Nanobody recognition of a GYD domain-containing protein

The target was a GYD domain-containing protein from a Chloroflexota bacterium.

Target sequence: MATYIMLLKWTQQGVRAVTEAPDRIKQNRATADQMGIRSVGIWVTMGEYDLAAVFDAPDDQTMAAFALAVARRENSTSQTMRAFSEDEFVQIASGLPKDAGG

Starting nanobody, numbered sequentially along the chain: QVQLVESGGGLVQAGGSLRLSCAASGSISSIYSVGWYRQAPGKERELVAAIHISRGTTYYADSVKGRFTISRDNAKNTVYLQMNSLKPEDTAVYYCAALDDTLLRFYWGQGTQVTVSS

Backbone model:
């Protein structure tokens, strides 16, 4: 399982029908569940993005397919980032060579 | 369009086993995955297990891991849920659901009751 952060913006279509967004979120969560993707958290946000979500997915291909399925509904666009926990990052950093200058 | 029919539910004593079947008909070549869900009275419906039809990859809820096994018989267009070491907490209506290959559409069965007595 790997962790991903998805940042999502409504399209014009998505915002015109924003009262349907709670049902769209439920449907996307059900799709994720049946693909083996765990929804760690989902937030509707204010500002540059309209929704932020954290997922654990079995692999990149599964997460990419899910992101495309969400996009195909034409209510949103998204950016998806592979994320590392603080503990995972400690492991990554400990494996780096020491700085040559010091 | 896809039709799903569940079978195999019933009453069983704690520690016992049941095998649920989900038979698919219609446009079955377009099914991406099949999942088993359950809903106990007063609780929300939850995914128990799912299987990717072409790859055979399986996913399980933590509460059933090691006790339940999802499997498929693609020749019979049927997905099974083998439920072993059943507990009273497993009592629920069990539903199967197919997610189509667009990843946008679900098809649901009617449900089958599983009751586990202590």
């Amino acid at each position: 399982m790997a962790t991903y952060i998805m940042l999502l913006k409504w399209t014009q279509q998505g915002v015109r029908a924003v009262t349907e967004a709670p049902d769209r979120i439920k449907q996307n969560r059900a799709t994720a569940d049946q693909m083996g993707i765990r929804s760690v958290g989902i937030w509707v946000t204010m500002g540059e993005y309209d929704l932020a979500a954290v997922f654990d997915a079995p692999d990149d291909q599964t997460m990419a397919a899910f992101a495309l399925a969400v996009a195909r509904r034409e209510n949103s666009t998204s950016q998806t980032m592979r994320a590392f926990s603080e503990d995972e990052f400690v492991q990554i950093a400990s494996g780096l060579p020491k700085d040559a200058g010091g | 369009q896809v039709q799903l029919v569940e079978s195999g539910g019933g009453l069983v004593q704690a520690g016992g086993s049941l095998r649920l079947s989900c038979a698919a008909s219609g446009s079955i070549s377009s099914i991406y995955s099949v999942g088993w869900y359950r809903q106990a009275p007063g609780k929300e419906r939850e995914l128990v297990a799912a299987i990717h039809i072409s790859r055979g990859t399986t996913y399980y809820a933590d509460s059933v891991k090691g006790r339940f096994t999802i499997s498929r018989d693609n020749a019979k267009n049927t997905v099974y849920l083998q439920m072993n070491s059943l507990k009273p907490e497993d009592t629920a209506v069990y539903y199967c659901a197919a997610l189509d290959d667009t990843l946008l559409r679900f098809y649901w069965g009617q449900g089958t009751q599983v009751t586990v007595s202590s």

All structures and binding outcomes described here were predicted by computation, and none came from an assay.

The first variant carried Y59R in the binder's CDR2, and predicted affinity fell. Tyrosine had rested against target M35 and G36, whereas arginine formed a salt bridge with target D33. A backbone hydrogen bond from binder A97 to target Q34 also disappeared. The new charge pair apparently did not repay these losses, and the starting design remained the parent.

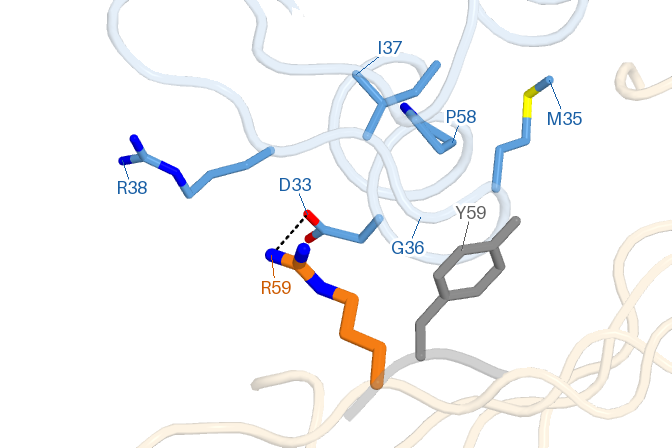
Y59R near target D33, M35 and G36, with the old side chain gray, the new one orange and target residues blue. The close-ups each come from a single predicted structure, whose polar contacts are dashed; the discussion ignores those that don't recur across predictions.

Combining S33V in CDR1, H52L in CDR2 and F106H in CDR3 was predicted to be severely damaging. In the parent, S33 hydrogen-bonded to target Q34, F106 covered target A30, T31 and Q34, and H52 had no stable partner. Losing the serine hydroxyl may have mattered, but the variant could not be placed reliably, and no single mutation could be blamed.

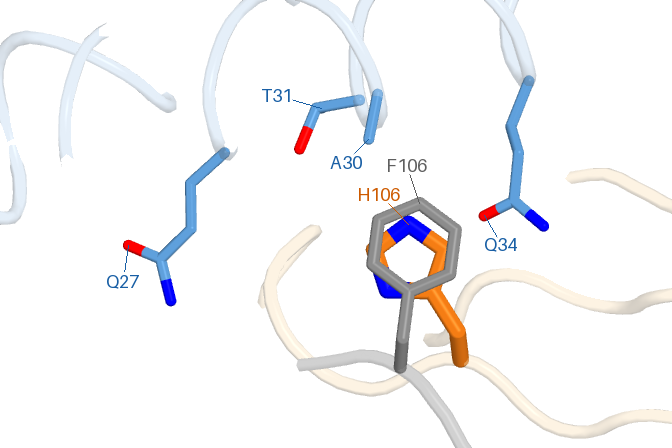
F106H beside target A30, T31 and Q34.

With Y32M in CDR1, predicted affinity was much lower. Both side chains touched target M35, but binder A97 lost its backbone hydrogen bond to target Q34. The rigid ring may have supported the surrounding loops in a way that flexible methionine could not.

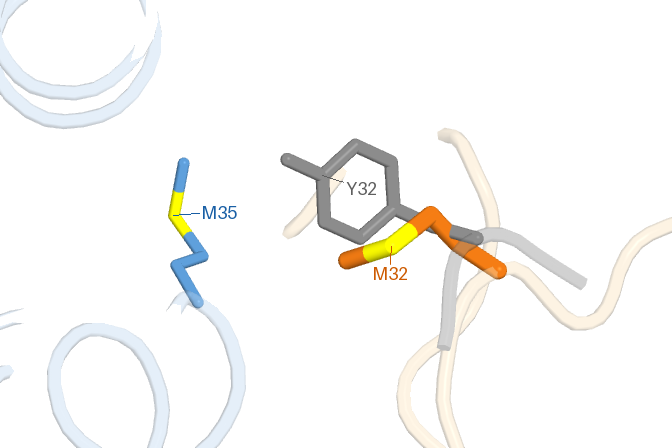
Y32M next to target M35.

Predicted affinity fell steeply when S33D in CDR1 was joined by A50P and Y59M in CDR2. Binder S33 and A50 had both met target Q34, while Y59 lay against target M35 and G36. No dependable binding geometry emerged. A buried charge or a proline-distorted strand could have contributed, but the effects were not separable.

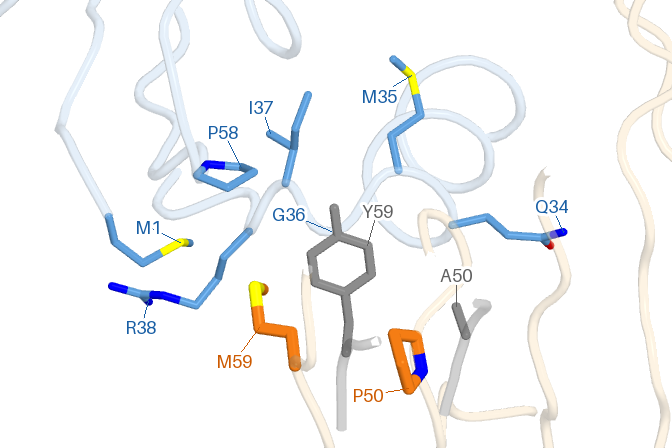
Y59M and A50P superimposed on the parent's pose, near target Q34, M35, G36 and P58.

On its own, F106H in CDR3 was predicted to be damaging. Histidine still met target A30 and T31 but lacked phenylalanine's contact with target Q34. The smaller, more polar ring probably covered this helical surface less well.

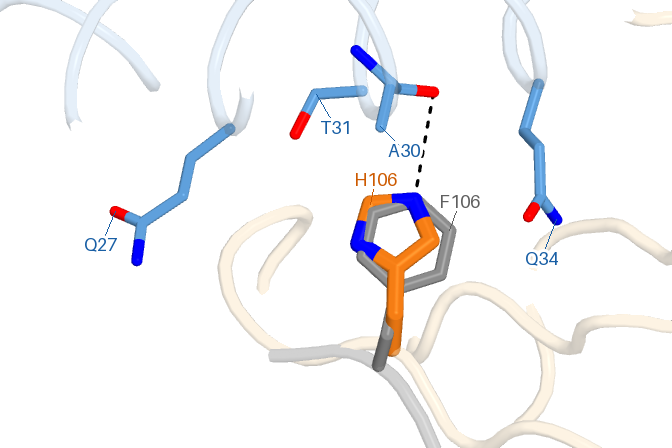
F106H with target Q27, A30, T31 and Q34.

A variant with L99G, L103E and F106I, all in CDR3, had far lower predicted affinity. Binder L99 and F106 had flanked target Q34, and L103 had lain on target M35, A65 and A69. The new contacts were uncertain, but removing nonpolar bulk while bringing a charge to a hydrophobic patch was a plausible cause.

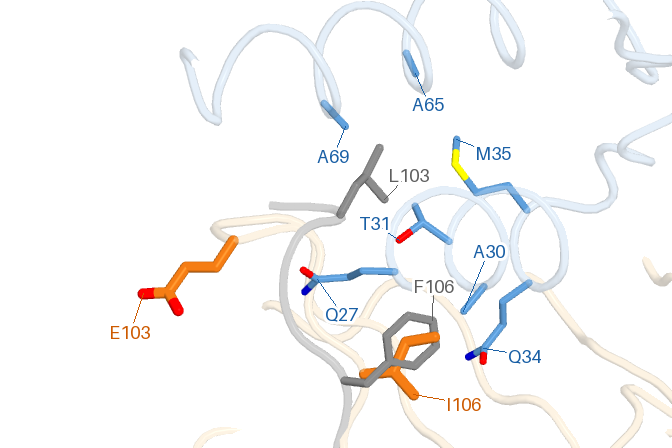
F106I and L103E overlaid on the parent's pose, with target T31, Q34, M35, A65 and A69.

R105Y in CDR3 was predicted to be tolerated, with essentially no change in affinity. Arginine had made no persistent contact, and tyrosine only grazed target R73, suggesting a peripheral position. The mutation was not kept.

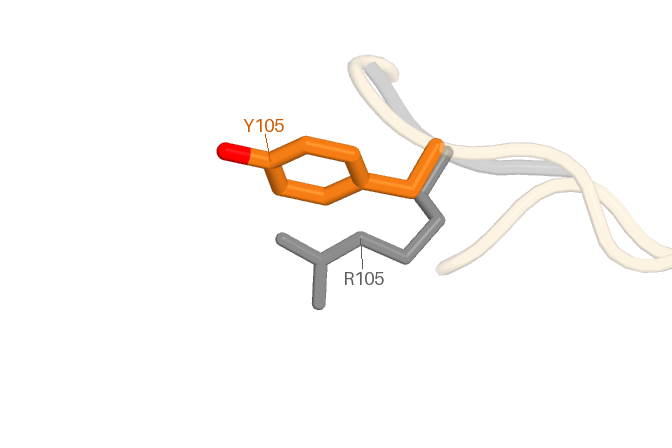
R105Y, with no target residue near enough to be drawn.

Predicted affinity rose with D101L in CDR3. Aspartate had lacked a stable partner, whereas leucine settled on target M35 and A69, a nonpolar surface better suited to a hydrocarbon than to a carboxylate. Other contacts shifted too: binder L103 left target M35, A65 and A69, while binder L104 reached target T31. New hydrogen bonds joined binder R55 to target T62 and the backbone of binder T102 to target R73. The benefit may therefore have reflected both the leucine and the rearrangement around it. This variant became the parent.

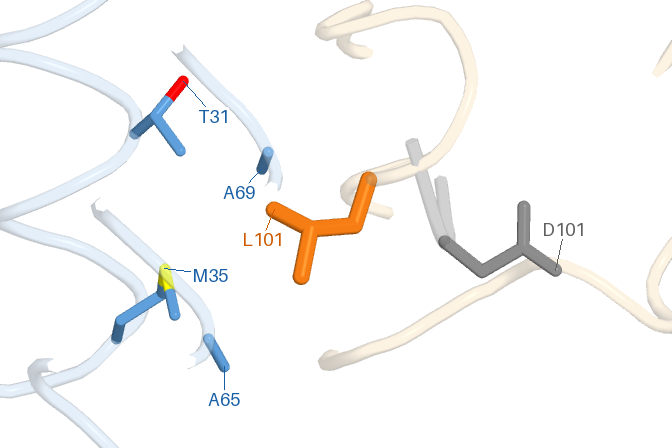
D101L near target M35, A65 and A69, with the old binder laid onto the new pose.

In this new parent, R105Y again left predicted affinity about the same. Arginine and tyrosine each merely brushed target Q27, so neither seemed to contribute much, and arginine was retained.

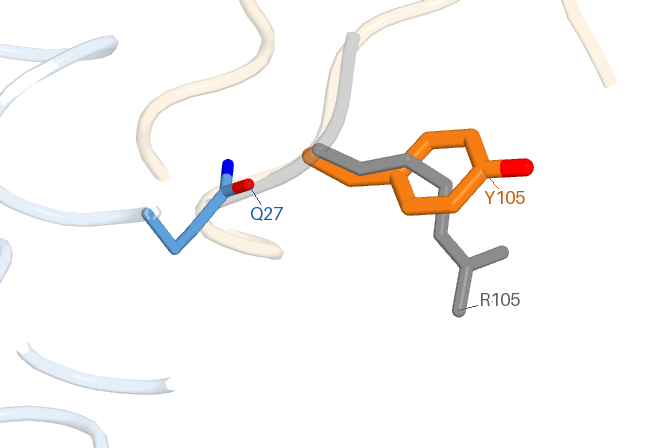
R105Y beside target Q27.

G35L in CDR1 was predicted to be highly damaging. Glycine had been just within reach of target Q34, and the leucine variant had no reliable placement. A bulky side chain probably crowded the space where that glutamine hydrogen-bonded to binder S33, Y37 and A97.

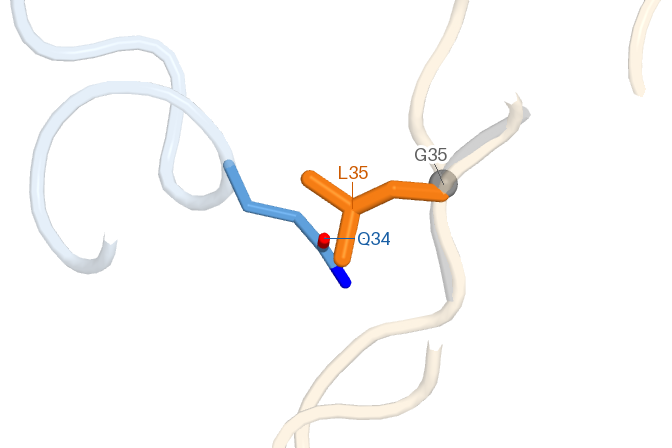
G35L superimposed on the parent's pose, next to target Q34.

The CDR3 mutation L104M was predicted to be advantageous. Methionine preserved leucine's backbone hydrogen bond to target Q27 and its contacts with target T31, A69 and R73, while adding packing against target Q27 and N28. Its longer, unbranched chain seemed to fit further along these helical surfaces. L104M was carried forward with D101L.

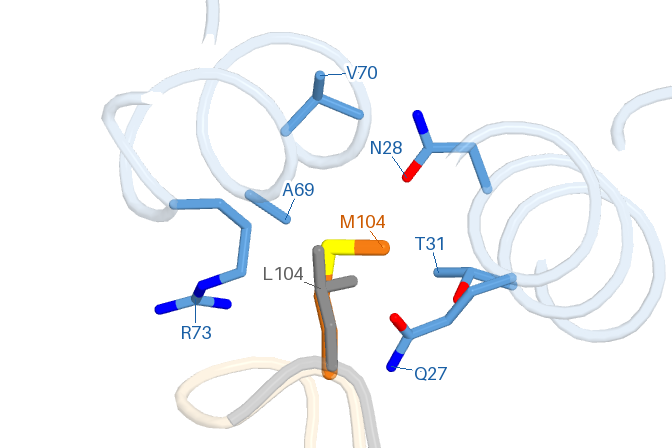
L104M among target Q27, N28, T31, A69 and R73.

With L101P in CDR3, predicted affinity fell sharply. Leucine had covered target M35 and A69, and no trustworthy arrangement was found for its replacement. Proline has less reach and constrains the backbone, so it may have disturbed both the packing and the loop's shape.

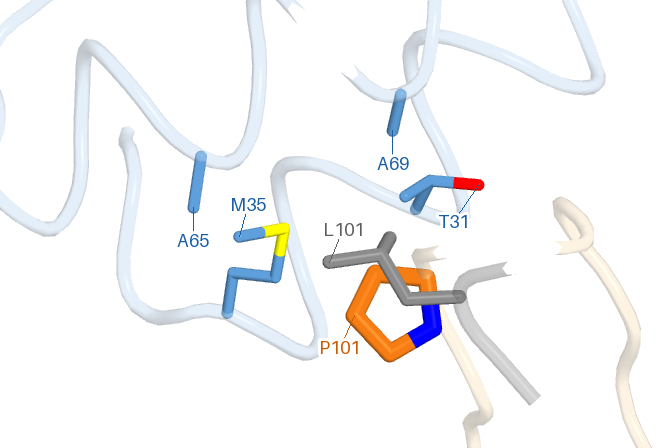
L101P near target M35 and A69.

Predicted affinity was also far lower for S33Q in CDR1. Serine had held target Q34 through hydrogen bonds involving side-chain and backbone atoms. The variant's contacts could not be established, but because glutamine can also form hydrogen bonds, the result suggested that serine's small size mattered as well as its polarity.

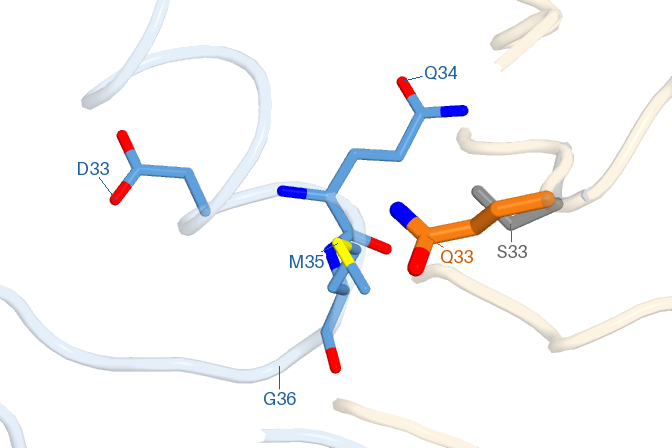
S33Q overlaid on the parent's pose, with target D33, Q34 and M35.

Together, H52L, T57I and Y59F in CDR2 gave higher predicted affinity. Neither H52 nor T57 had engaged the target consistently; now L52 leaned on target M35, and I57 lightly touched target D59. Binder F59 kept tyrosine's contact with target G36 and added target M35 and P58, while binder L99 also reached M35. A fuller hydrophobic enclosure of that methionine was a likely explanation, although no mutation could be credited individually. All three entered the parent.

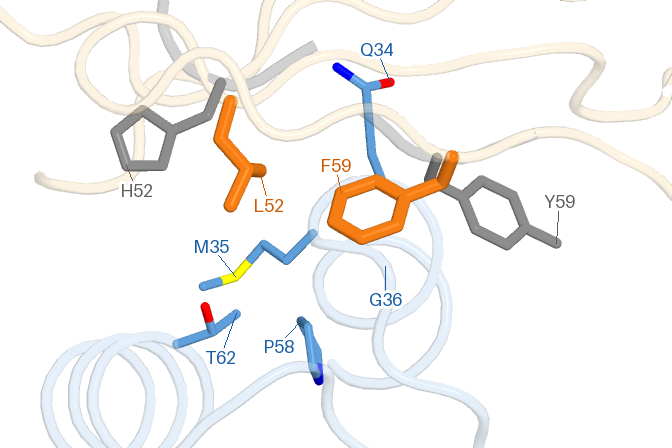
Y59F and H52L around target M35, G36 and P58.

F106Y in CDR3 lowered predicted affinity. Tyrosine still lay against target Q34, but hydrogen-bonded to the backbone of target A30 and T31, where phenylalanine had made packing contacts. Those bonds perhaps failed to offset the altered packing and the cost of stripping water from the hydroxyl.

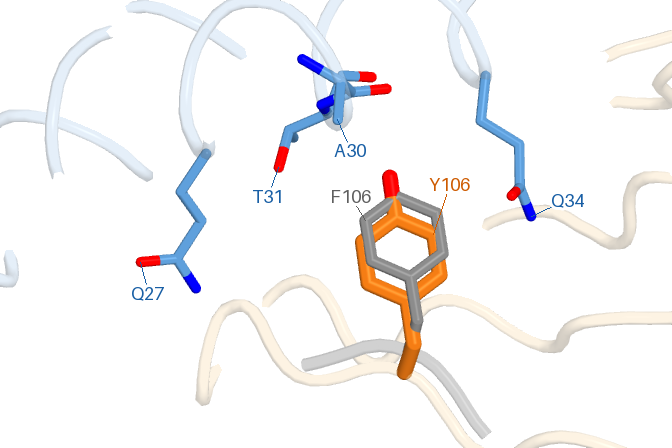
F106Y beside target A30, T31 and Q34.

The CDR2 combination L52W, R55Q and F59R was predicted to be strongly damaging. Tryptophan kept the contact with target M35, hydrogen-bonded to its backbone and reached target G36. However, glutamine lost all that R55 had supplied: a salt bridge to target D59, packing against target Q61 and a hydrogen bond to target T62. Binder R59 traded phenylalanine's packing for a hydrogen bond to the backbone of target D33, and binder A50 and L99 lost contact with target Q34 and M35, respectively. The combined losses apparently outweighed the gains, and the parent was kept.

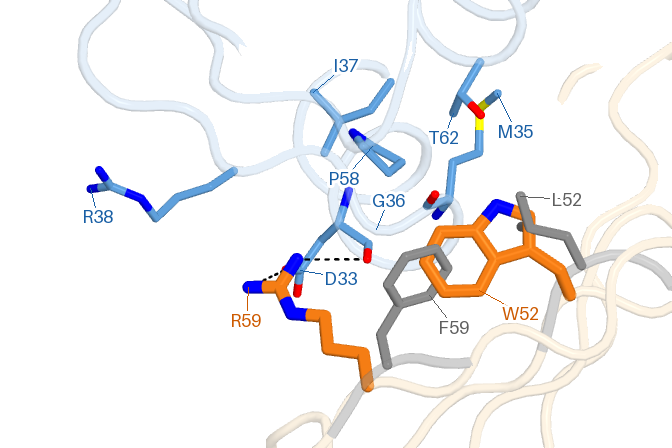
F59R and L52W near target D33, M35, G36 and P58.

The best design overall carried H52L, T57I, Y59F, D101L and L104M. Its predicted affinity was much higher than that of the starting nanobody, and its interface was modelled with confidence.

Final sequence: QVQLVESGGGLVQAGGSLRLSCAASGSISSIYSVGWYRQAPGKERELVAAILISRGITFYADSVKGRFTISRDNAKNTVYLQMNSLKPEDTAVYYCAALDLTLMRFYWGQGTQVTVSS

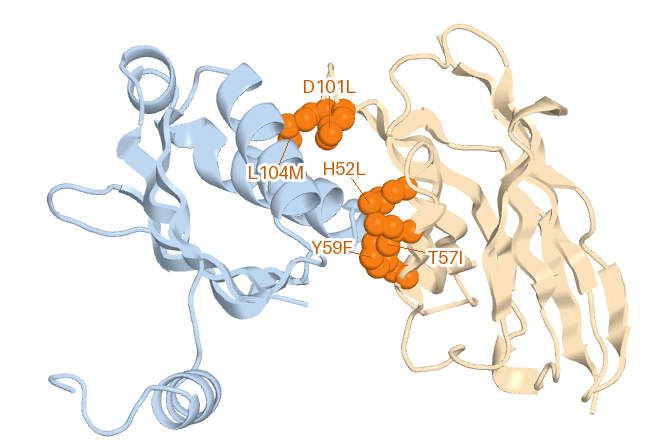
The final complex, with the target pale blue, the binder pale orange and side chains that differ from the start as orange spheres.

The predictions favored a binder that held target Q34 in a close-fitting polar site and surrounded target M35 with nonpolar side chains. The polar site drew hydrogen bonds from binder S33, framework Y37 and the A97 backbone, with G35 apparently leaving room. The nonpolar enclosure used aromatic rings at binder positions 32 and 59 and leucines at 52, 99 and 101. Along the target helices, methionine was preferred at binder position 104 and phenylalanine at 106. Binder R55 provided a salt bridge whose value was never isolated, while position 105 accepted either arginine or tyrosine.

The predictions disfavored larger residues at binder positions 33 and 35, methionine at 32, arginine at 59, proline at 101 and more polar rings at 106. Variants that gave up nonpolar packing at 59 or 106 had lower predicted affinity even when they gained a hydrogen bond or salt bridge in its place.